# Predicted effects of mutations in a minibinder against MT1599.1

A phenylalanine on a strand of the uncharacterized Mycobacterium tuberculosis protein MT1599.1 offers an aromatic surface within a site that also contains polar and charged residues. This note compares variants of an 85-residue minibinder against that target. All structures and binding effects are computed estimates that would need experimental confirmation.

Target sequence: MGRHGSRWSRPPCFRVLRLWTYAHRCDLGHTDPLSRRTEMTTTERPTTMCEAFQRTAVMDPDAVALRTPGGNQTMTWRDYAAQVRRVAAGLAGLGVRRGDTVSLMMANRIEFYPLDVGAQHVGATSFSVYNTLPAEQLTYVFDNAGTKVVICEQQYVDRVRASGVPIEHIVCVDGAPPARSR

Starting binder sequence: MVTRIVEHGGYTYIVYVQAIGKKKAYVIRVIVLDENDRLVPFITLFFRMKNPDENTPDDIAQQVVDQIPDIDLDDDEIELKIPER

A model of the two together, with the target as the first chain:
Amino acid sequence: MGRHGSRWSRPPCFRVLRLWTYAHRCDLGHTDPLSRRTEMTTTERPTTMCEAFQRTAVMDPDAVALRTPGGNQTMTWRDYAAQVRRVAAGLAGLGVRRGDTVSLMMANRIEFYPLDVGAQHVGATSFSVYNTLPAEQLTYVFDNAGTKVVICEQQYVDRVRASGVPIEHIVCVDGAPPARSR
Amino acid sequence: MVTRIVEHGGYTYIVYVQAIGKKKAYVIRVIVLDENDRLVPFITLFFRMKNPDENTPDDIAQQVVDQIPDIDLDDDEIELKIPER
């Protein structure tokens, strides 16, 4: 369906991402949480995404962290952490530093999560962009956010370029990579 | 940055509202921890202020907090209403 039937009528400020909780609901308590909890964090709760992520990945490495609807794709906390590490290193290699902004323009899919968490591990601020926004709305979003890097599906690359904002890097997450850029 | 921590239904919800960029855009993030302080996969939202004088970070955070009792973590998708004017 390549047509845009609706006019620009939806609020551009909202994006709801699907949250997978099946790993939690399946009781991934194979790890000994009492022993770990007693030694590392007996009285303190994590207060940042990165802290919560790292503790969970250490405590439950072989448990399923992410699962797509229907169960066609899964990722353990071990694999999730490995992907997060790879994404963080890649973003750092592109020059992303603490305080930089990274925009994600892609469908809610399992690959979204390591990209989002990886950006946070570099110290960047990540956020998702509604993937149906026209180019002039993307201009507004990227300019207001001060976006340094856009990570997007191949189908959105041309629209990101058409926004006219000087994005330092556009990173494609599927298909052939875009032409050498930044 | 505004941070709110709310316990509900055996879960801990940590709500962040962070200003980004030079033009007063905000990122809203909710972290969910289970009873053992393990991370539950969570929603990332972007809220862009069209009129920043009418929507403070505290107002946004409170509106997210007010929706926490309506969250069903068993749903495949969780929808939060971020205010329009």
């Amino acid at each position: 369906m390549g047509r845009h039937g609706s006019r620009w009528s939806r609020p551009p400020c909202f994006r709801v991402l699907r949250l997978w909780t099946y790993a939690h609901r399946c009781d991934l308590g194979h790890t000994d949480p009492l022993s770990r909890r007693t030694e590392m964090t007996t009285t303190e709760r994590p207060t940042t995404m990165c802290e919560a992520f790292q503790r969970t990945a250490v405590m439950d490495p072989d448990a399923v962290a992410l699962r797509t609807p229907g169960g066609n794709q899964t990722m353990t906390w071990r694999d999730y952490a490995a992907q997060v590490r790879r994404v963080a290193a890649g973003l750092a290699g592109l020059g992303v530093r603490r305080g930089d902004t990274v925009s994600l323009m892609m469908a809610n899919r399992i690959e979204f999560y390591p990209l989002d968490v990886g950006a946070q591990h570099v110290g960047a601020t990540s956020f998702s962009v509604y993937n149906t926004l026209p180019a002039e709305q993307l201009t507004y979003v990227f300019d207001n956010a001060g976006t340094k890097v856009v990570i997007c599906e191949q189908q959105y690359v041309d629209r990101v370029r058409a926004s006219g904002v000087p994005i330092e890097h556009i990173v494609c997450v599927d298909g052939a990579p875009p032409a050498r850029s930044r | 940055m505004v941070t709110r921590i709310v316990e509900h239904g055996g879960y801990t919800y940590i709500v962040y509202v962070q200003a980004i960029g030079k033009k007063k855009a905000y990122v809203i993030r909710v972290i969910v921890l289970d009873e053992n302080d393990r991370l539950v996969p969570f929603i990332t939202l972007f809220f862009r202020m069209k009129n920043p004088d009418e929507n403070t970070p505290d107002d946004i955070a409170q509106q997210v907090v007010d929706q926490i009792p309506d969250i069903d973590l068993d749903d495949d998708e969780i929808e939060l209403k971020i205010p329009e004017r």

At the start, binder I20 and V27 rest against target T125 and F127, while binder I31 and L39 meet target M49. Binder E7, R29 and R38 form salt bridges with target R45, D116 and D60, respectively. Each trial mutates the incumbent, the best binder so far.

(1) Consider K23->M. It is predicted to leave binding about the same. Neither lysine nor methionine makes a steady target contact from this loop position, which may explain why the charge is dispensable. The starting design remains the incumbent.

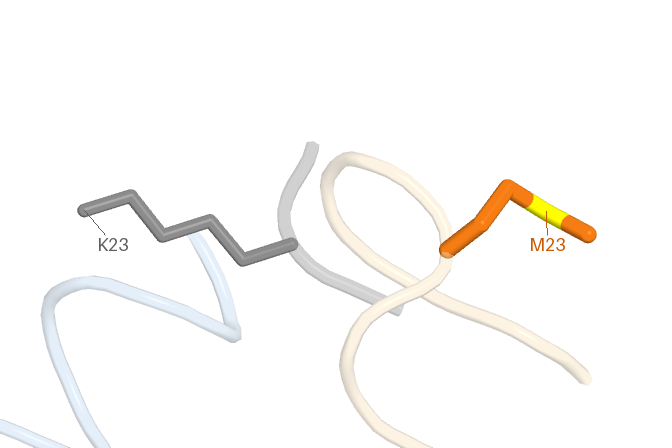
K23->M, with the old binder overlaid on the new pose, the old side chain gray and the new orange; target residues, blue in other close-ups, are too distant to appear. These views use one predicted model apiece and draw its polar contacts as dashes; the description keeps to bonds found in a majority of the models.

(2) Once K50->E is introduced, predicted binding is neither tighter nor weaker. The loop lysine has no steady partner, whereas the glutamate hydrogen bonds through its backbone to target Y140. The pose shifts and binder V27 leaves target T125 and F127, possibly offsetting that gain.

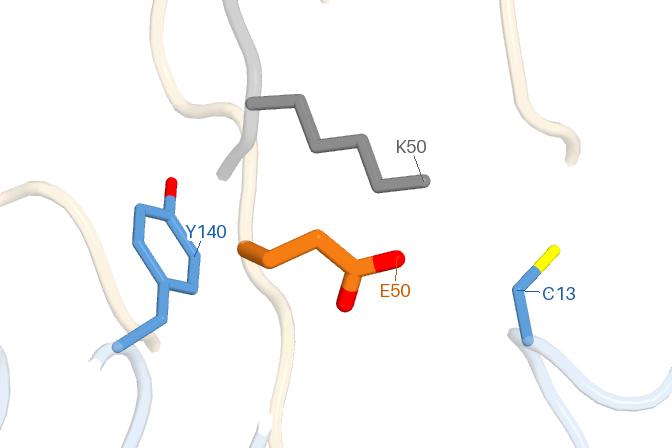
K50->E near target C13 and Y140, with the old binder overlaid on the new pose.

(3) The F46->L/E77->N/P83->K change seems to do nothing for modelled binding. On strand 4, L46 settles against target F14 and R15, which the phenylalanine only grazes. In the binder's terminal loop, N77 gives up a salt bridge to target R18, and K83 loses a marginal contact with target F14. None is retained.

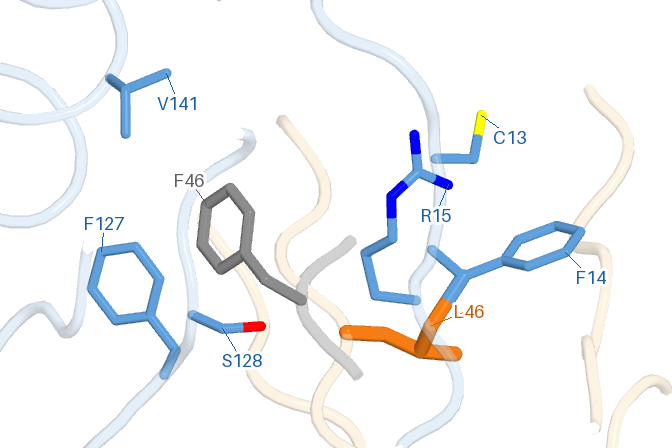
F46->L among target C13, F14, R15 and F127.

(4) Take Y11->E. Computed binding is essentially unchanged. The strand 2 tyrosine hydrogen bonds to target H24, while the glutamate finds no lasting partner. In the shifted pose, binder K22 gains a salt bridge to target D143 as binder I20 leaves target T125 and A145, perhaps an even exchange.

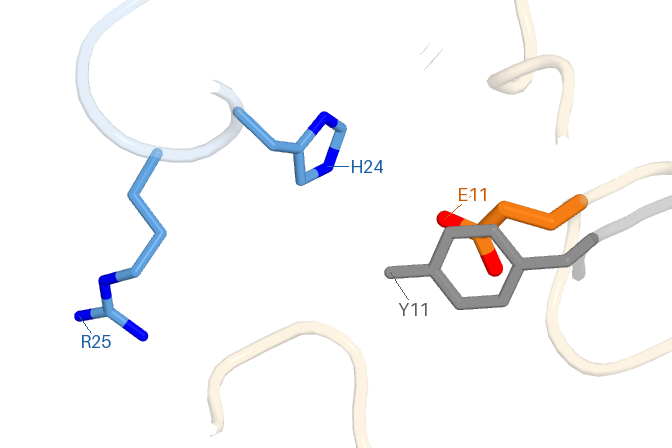
Y11->E beside target H24 and R25.

(5) With R29->S in place, the design is predicted to bind about as tightly as before. The strand 3 arginine forms a salt bridge with target D116 and hydrogen bonds to target S126; the short serine keeps neither interaction. New contacts elsewhere, including binder K22 with target D143, may compensate. The incumbent keeps R29.

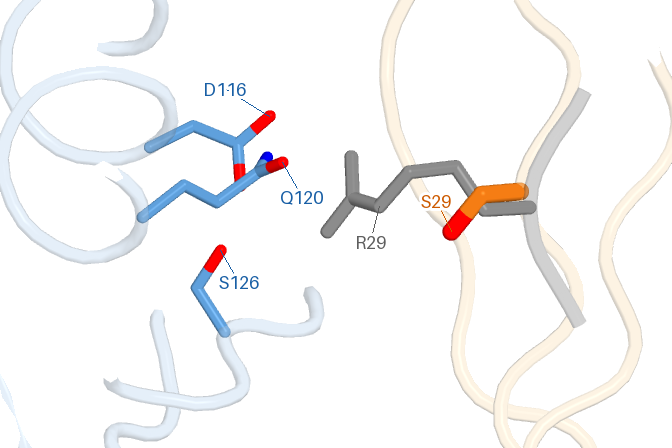
R29->S with target D116, Q120 and S126.

(6) The Y16->H/Q18->N change seems to help predicted binding. On strand 2, H16 preserves the tyrosine's hydrogen bond to the backbone of target T47, though not that to T48, and N18 preserves the bond to target T125. Smaller polar side chains may fit better here, but the contacts do not clearly explain the gain, and neither mutation is tested alone. This variant becomes the incumbent.

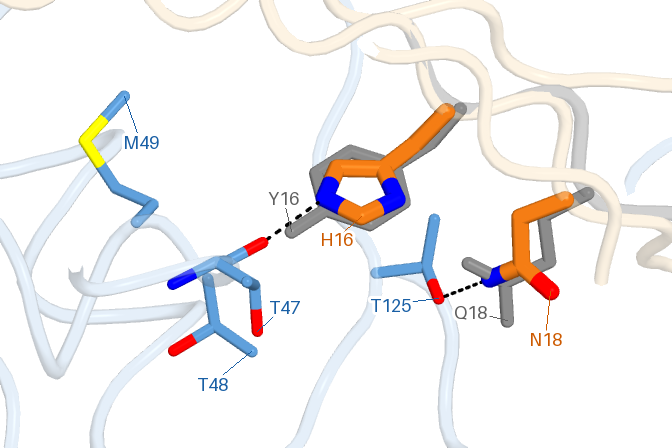
Y16->H/Q18->N with target T47, T48, M49 and T125.

(7) Next is E35->D/N36->D/I82->F. No appreciable change in binding is expected. Binder loop positions 35 and 36, previously almost unengaged, now hydrogen bond to target H24, and D36 pairs with the opposite charge of target R25. Binder F82 loses the isoleucine's contact with target F14. The new polar bonds may only repay the cost of displacing water.

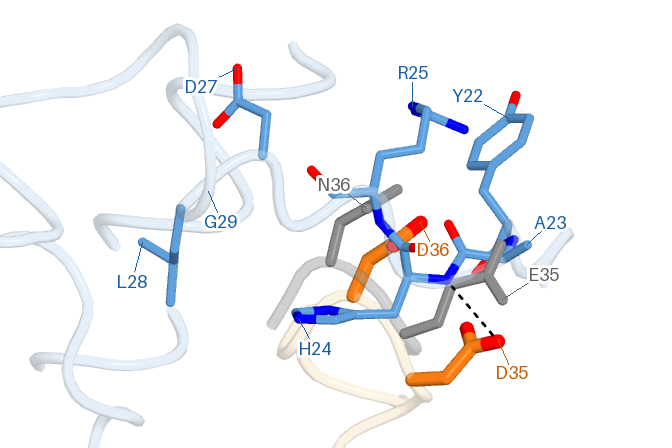
E35->D/N36->D alongside target Y22, A23, H24 and R25.

(8) Once R29->L is introduced, predicted binding becomes weaker. Leucine cannot reproduce the arginine's salt bridge to target D116 or its hydrogen bonds to Q120 and S126, and instead meets target L19, W20 and M49. Since serine is tolerated in the starting design, lost charge alone is an unlikely explanation. The hydrophobic replacement may favor a poorer pose.

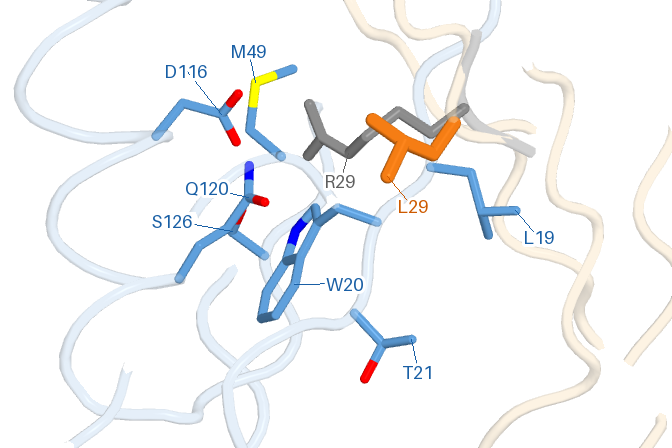
R29->L with target L19, W20, M49, D116 and S126.

(9) The D37->Q change appears neutral for computed binding. The loop aspartate forms a salt bridge with target R45. Glutamine instead hydrogen bonds to that residue's backbone and to target R55, suggesting that a neutral polar group can serve this basic patch comparably. The incumbent keeps D37.

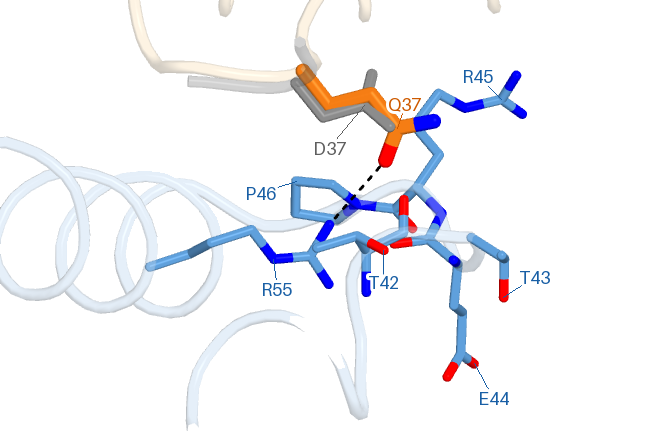
D37->Q near target R45, P46 and R55.

(10) Consider F47->Y. It makes little difference to predicted binding. The strand 4 phenylalanine lies against target C13, F127, V141 and A145, whereas tyrosine touches C13 and F14 in a shifted pose. Contact with the nonpolar patch around target F127 thus seems dispensable from this position.

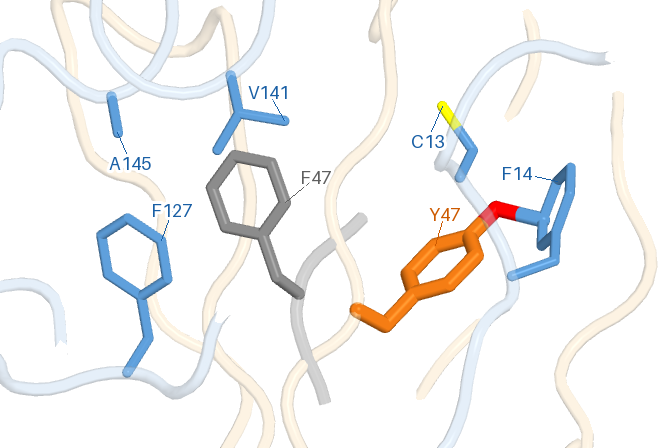
F47->Y among target C13, F14, F127, V141 and A145.

(11) After L80->F, modelled binding is neither stronger nor weaker. The loop leucine only brushes target F14 and V16, and phenylalanine likewise skims V16. A larger hydrophobic group apparently offers little at this edge of the interface.

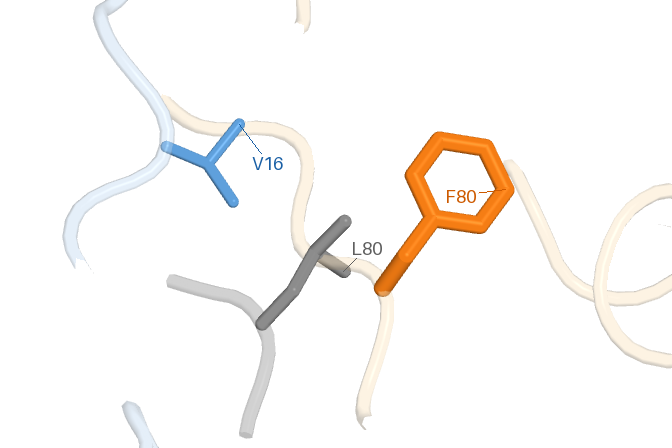
L80->F beside target V16.

(12) The R48->I change seems to improve predicted binding. Neither residue holds a steady target contact from this strand 4 position, so direct contacts do not explain the result. Isoleucine generally favors strands and may support the shifted pose, in which binder I43 reaches target D116. The new incumbent carries I48 with H16 and N18.

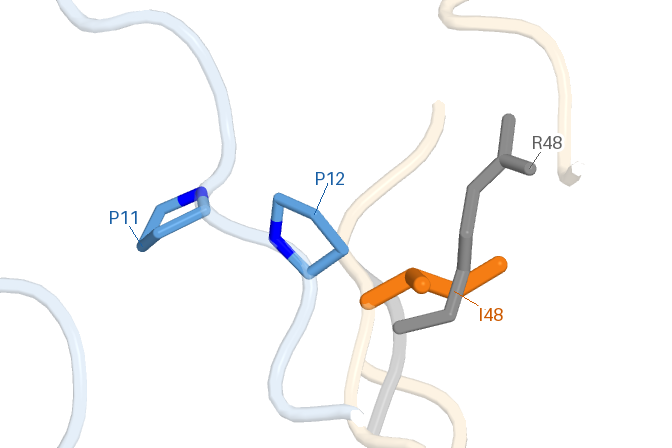
R48->I with target P11 and P12.

(13) Take I20->S/R38->L. The pair is predicted to hurt binding. Binder S20 trades the isoleucine's packing against target T125, F127 and A145 for hydrogen bonds to target T101 and the A145 backbone. In another loop, binder L38 still meets target T56 and M59 but cannot form the salt bridge to D60. Either loss could be responsible, and both mutations are set aside.

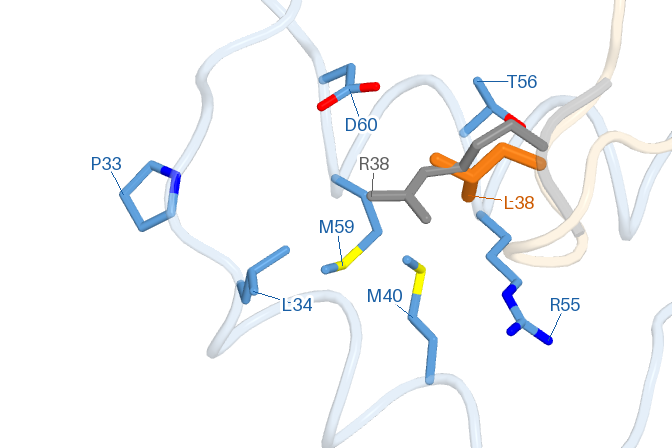
R38->L near target M40, T56, M59 and D60.

(14) Once L45->W/F46->L/F47->L is introduced, expected affinity stays about level. Contacts along strand 4 are redistributed: W45 moves from target F127 to P11 and P12, and position 47 leaves the same patch for target S9. Binder position 46, previously unengaged, takes up target F127, which may preserve enough hydrophobic contact. The incumbent stands.

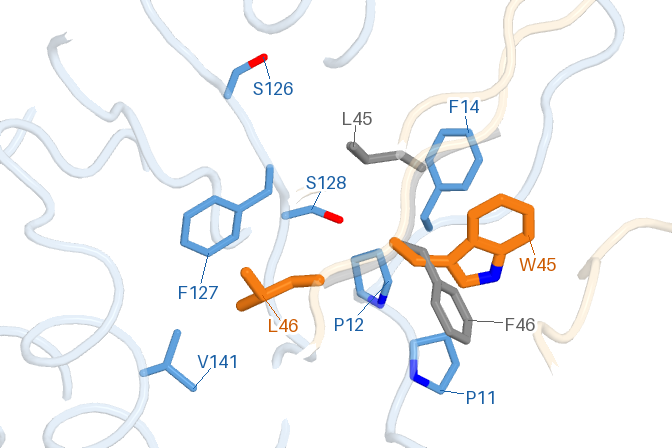
L45->W/F46->L with target P11, P12 and F127.

(15) The I20->H/N36->W change seems to weaken computed binding. Binder H20 keeps contact with target T125 and hydrogen bonds to T101 and the A145 backbone, but loses F127. Binder W36 reaches target P33, where asparagine has no steady partner. Together with trial 13, this suggests that polar bonds poorly replace nonpolar packing at position 20, although neither trial isolates it.

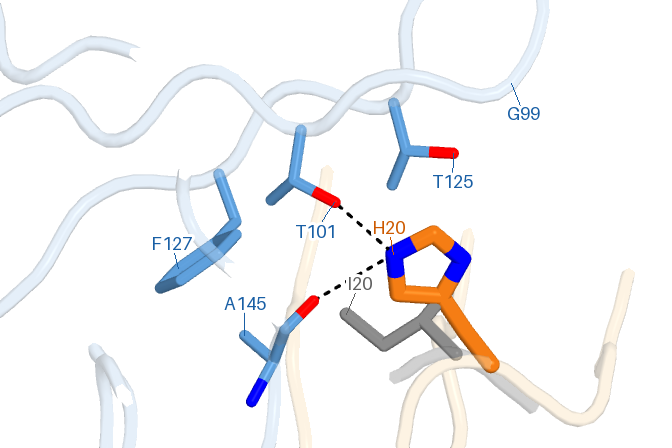
I20->H among target T101, T125, F127 and A145.

(16) Next is I14->M/I43->T/F47->M. It lowers predicted affinity. Both methionines keep their predecessors' partners, target T47 for M14 and the F127 patch for M47. On strand 4, position 43 exchanges target F112, Y113 and D116 for M49, while binder N18 and K22 lose polar bonds as the pose moves. These losses may matter, but no single mutation can be blamed.

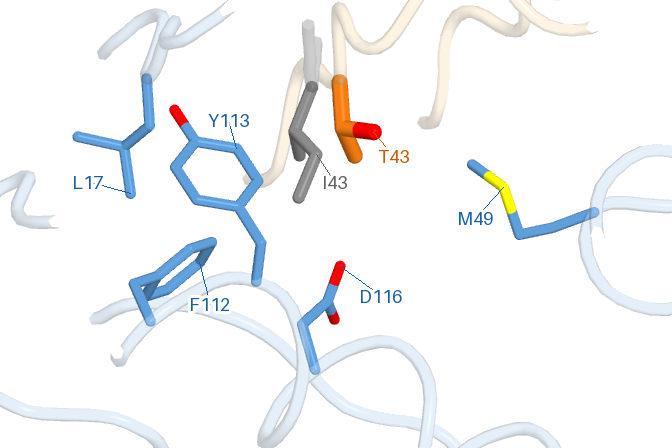
I43->T with target M49, F112, Y113 and D116.

(17) With H16->R/P41->N/F47->E in place, the design becomes a slightly tighter binder by prediction. R16 retains the histidine's hydrogen bond to the target T47 backbone and its contact with T48. N41 gives up the proline's packing against target A65 and W77 and only grazes R18, L19 and W20. E47 leaves the target F127 patch for C13, while binder A25 gains target N144 and A145. The small benefit may reflect the altered pose, and all three mutations pass into the incumbent.

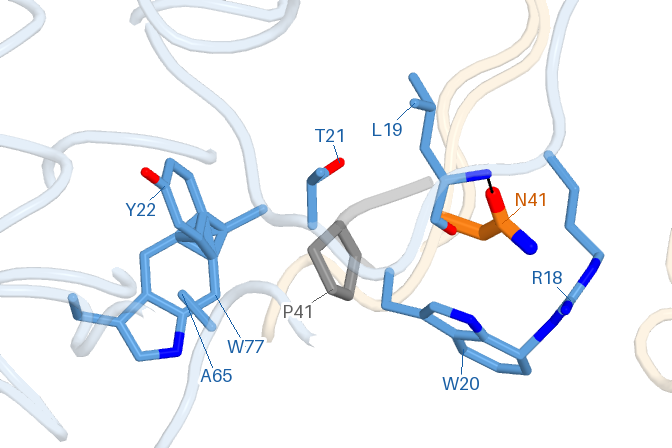
P41->N with target R18, L19, W20, A65 and W77.

(18) The F42->Y change seems to do nothing for predicted affinity. On strand 4, tyrosine keeps the phenylalanine's contact with target M49, adds V16 and Y113, and hydrogen bonds to target D116 and Q120. The cost of removing water from these polar groups may cancel the benefit. F42 stays.

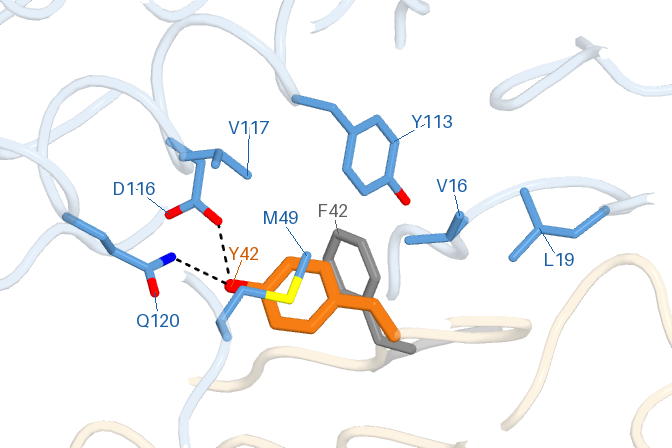
F42->Y among target V16, M49, Y113, D116 and Q120.

(19) Consider R29->K. Modelled binding is about the same. Lysine preserves both the salt bridge to target D116 and the hydrogen bond to the S126 backbone, so either long, positive side chain appears to suit this acidic spot. The incumbent keeps arginine.

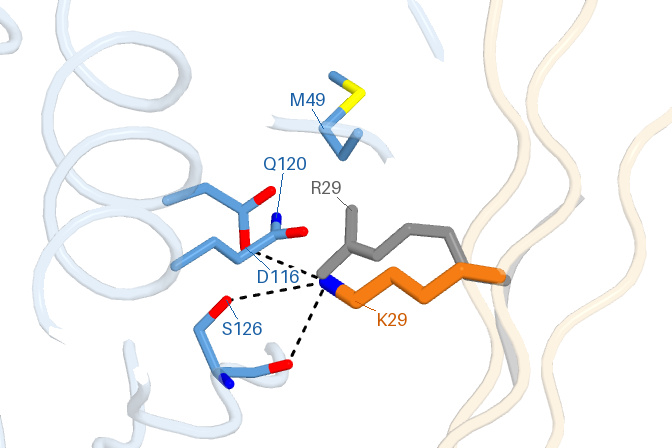
R29->K with target M49, D116, Q120 and S126.

The best design overall is the incumbent from trial 17, which differs from the start by Y16->R/Q18->N/P41->N/F47->E/R48->I. It is predicted to bind far better than the starting design, and its interface is modelled with confidence.

Final binder sequence: MVTRIVEHGGYTYIVRVNAIGKKKAYVIRVIVLDENDRLVNFITLFEIMKNPDENTPDDIAQQVVDQIPDIDLDDDEIELKIPER

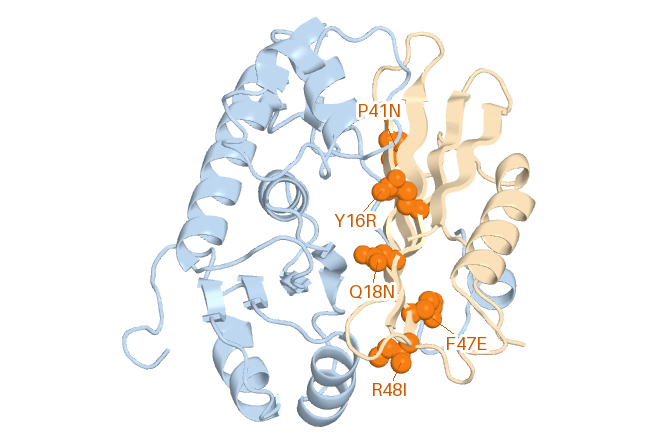
The whole final complex, with the target pale blue, the binder pale orange and side chains that differ from the start as orange spheres.

The predictions favor a binder that covers the target's hydrophobic patches with nonpolar side chains. Binder I20, V27 and F46 surround target F127, and binder I31, F42 and L39 gather on target M49. Isoleucine is preferred over arginine at binder position 48, which in the final pose lies against target Y140, V141 and N144.

Around these patches, the favored design supplies hydrogen bonds and complementary charges. Histidine or arginine at binder position 16 bonds to the target T47 backbone, and asparagine at 18 bonds to target T125. Binder E7 and D37 pair with target R45, while binder K22 and R38 pair with target D143 and D60. Arginine or lysine at binder position 29 meets target D116, although serine is tolerated in the starting design.

The predictions disfavor leucine at position 29. Less certainly, because these mutations come in combinations, they disfavor polar residues at 20, leucine at 38 and the set containing threonine at 43. Extra bulk or hydrogen bonds in peripheral loops bring no expected advantage by themselves.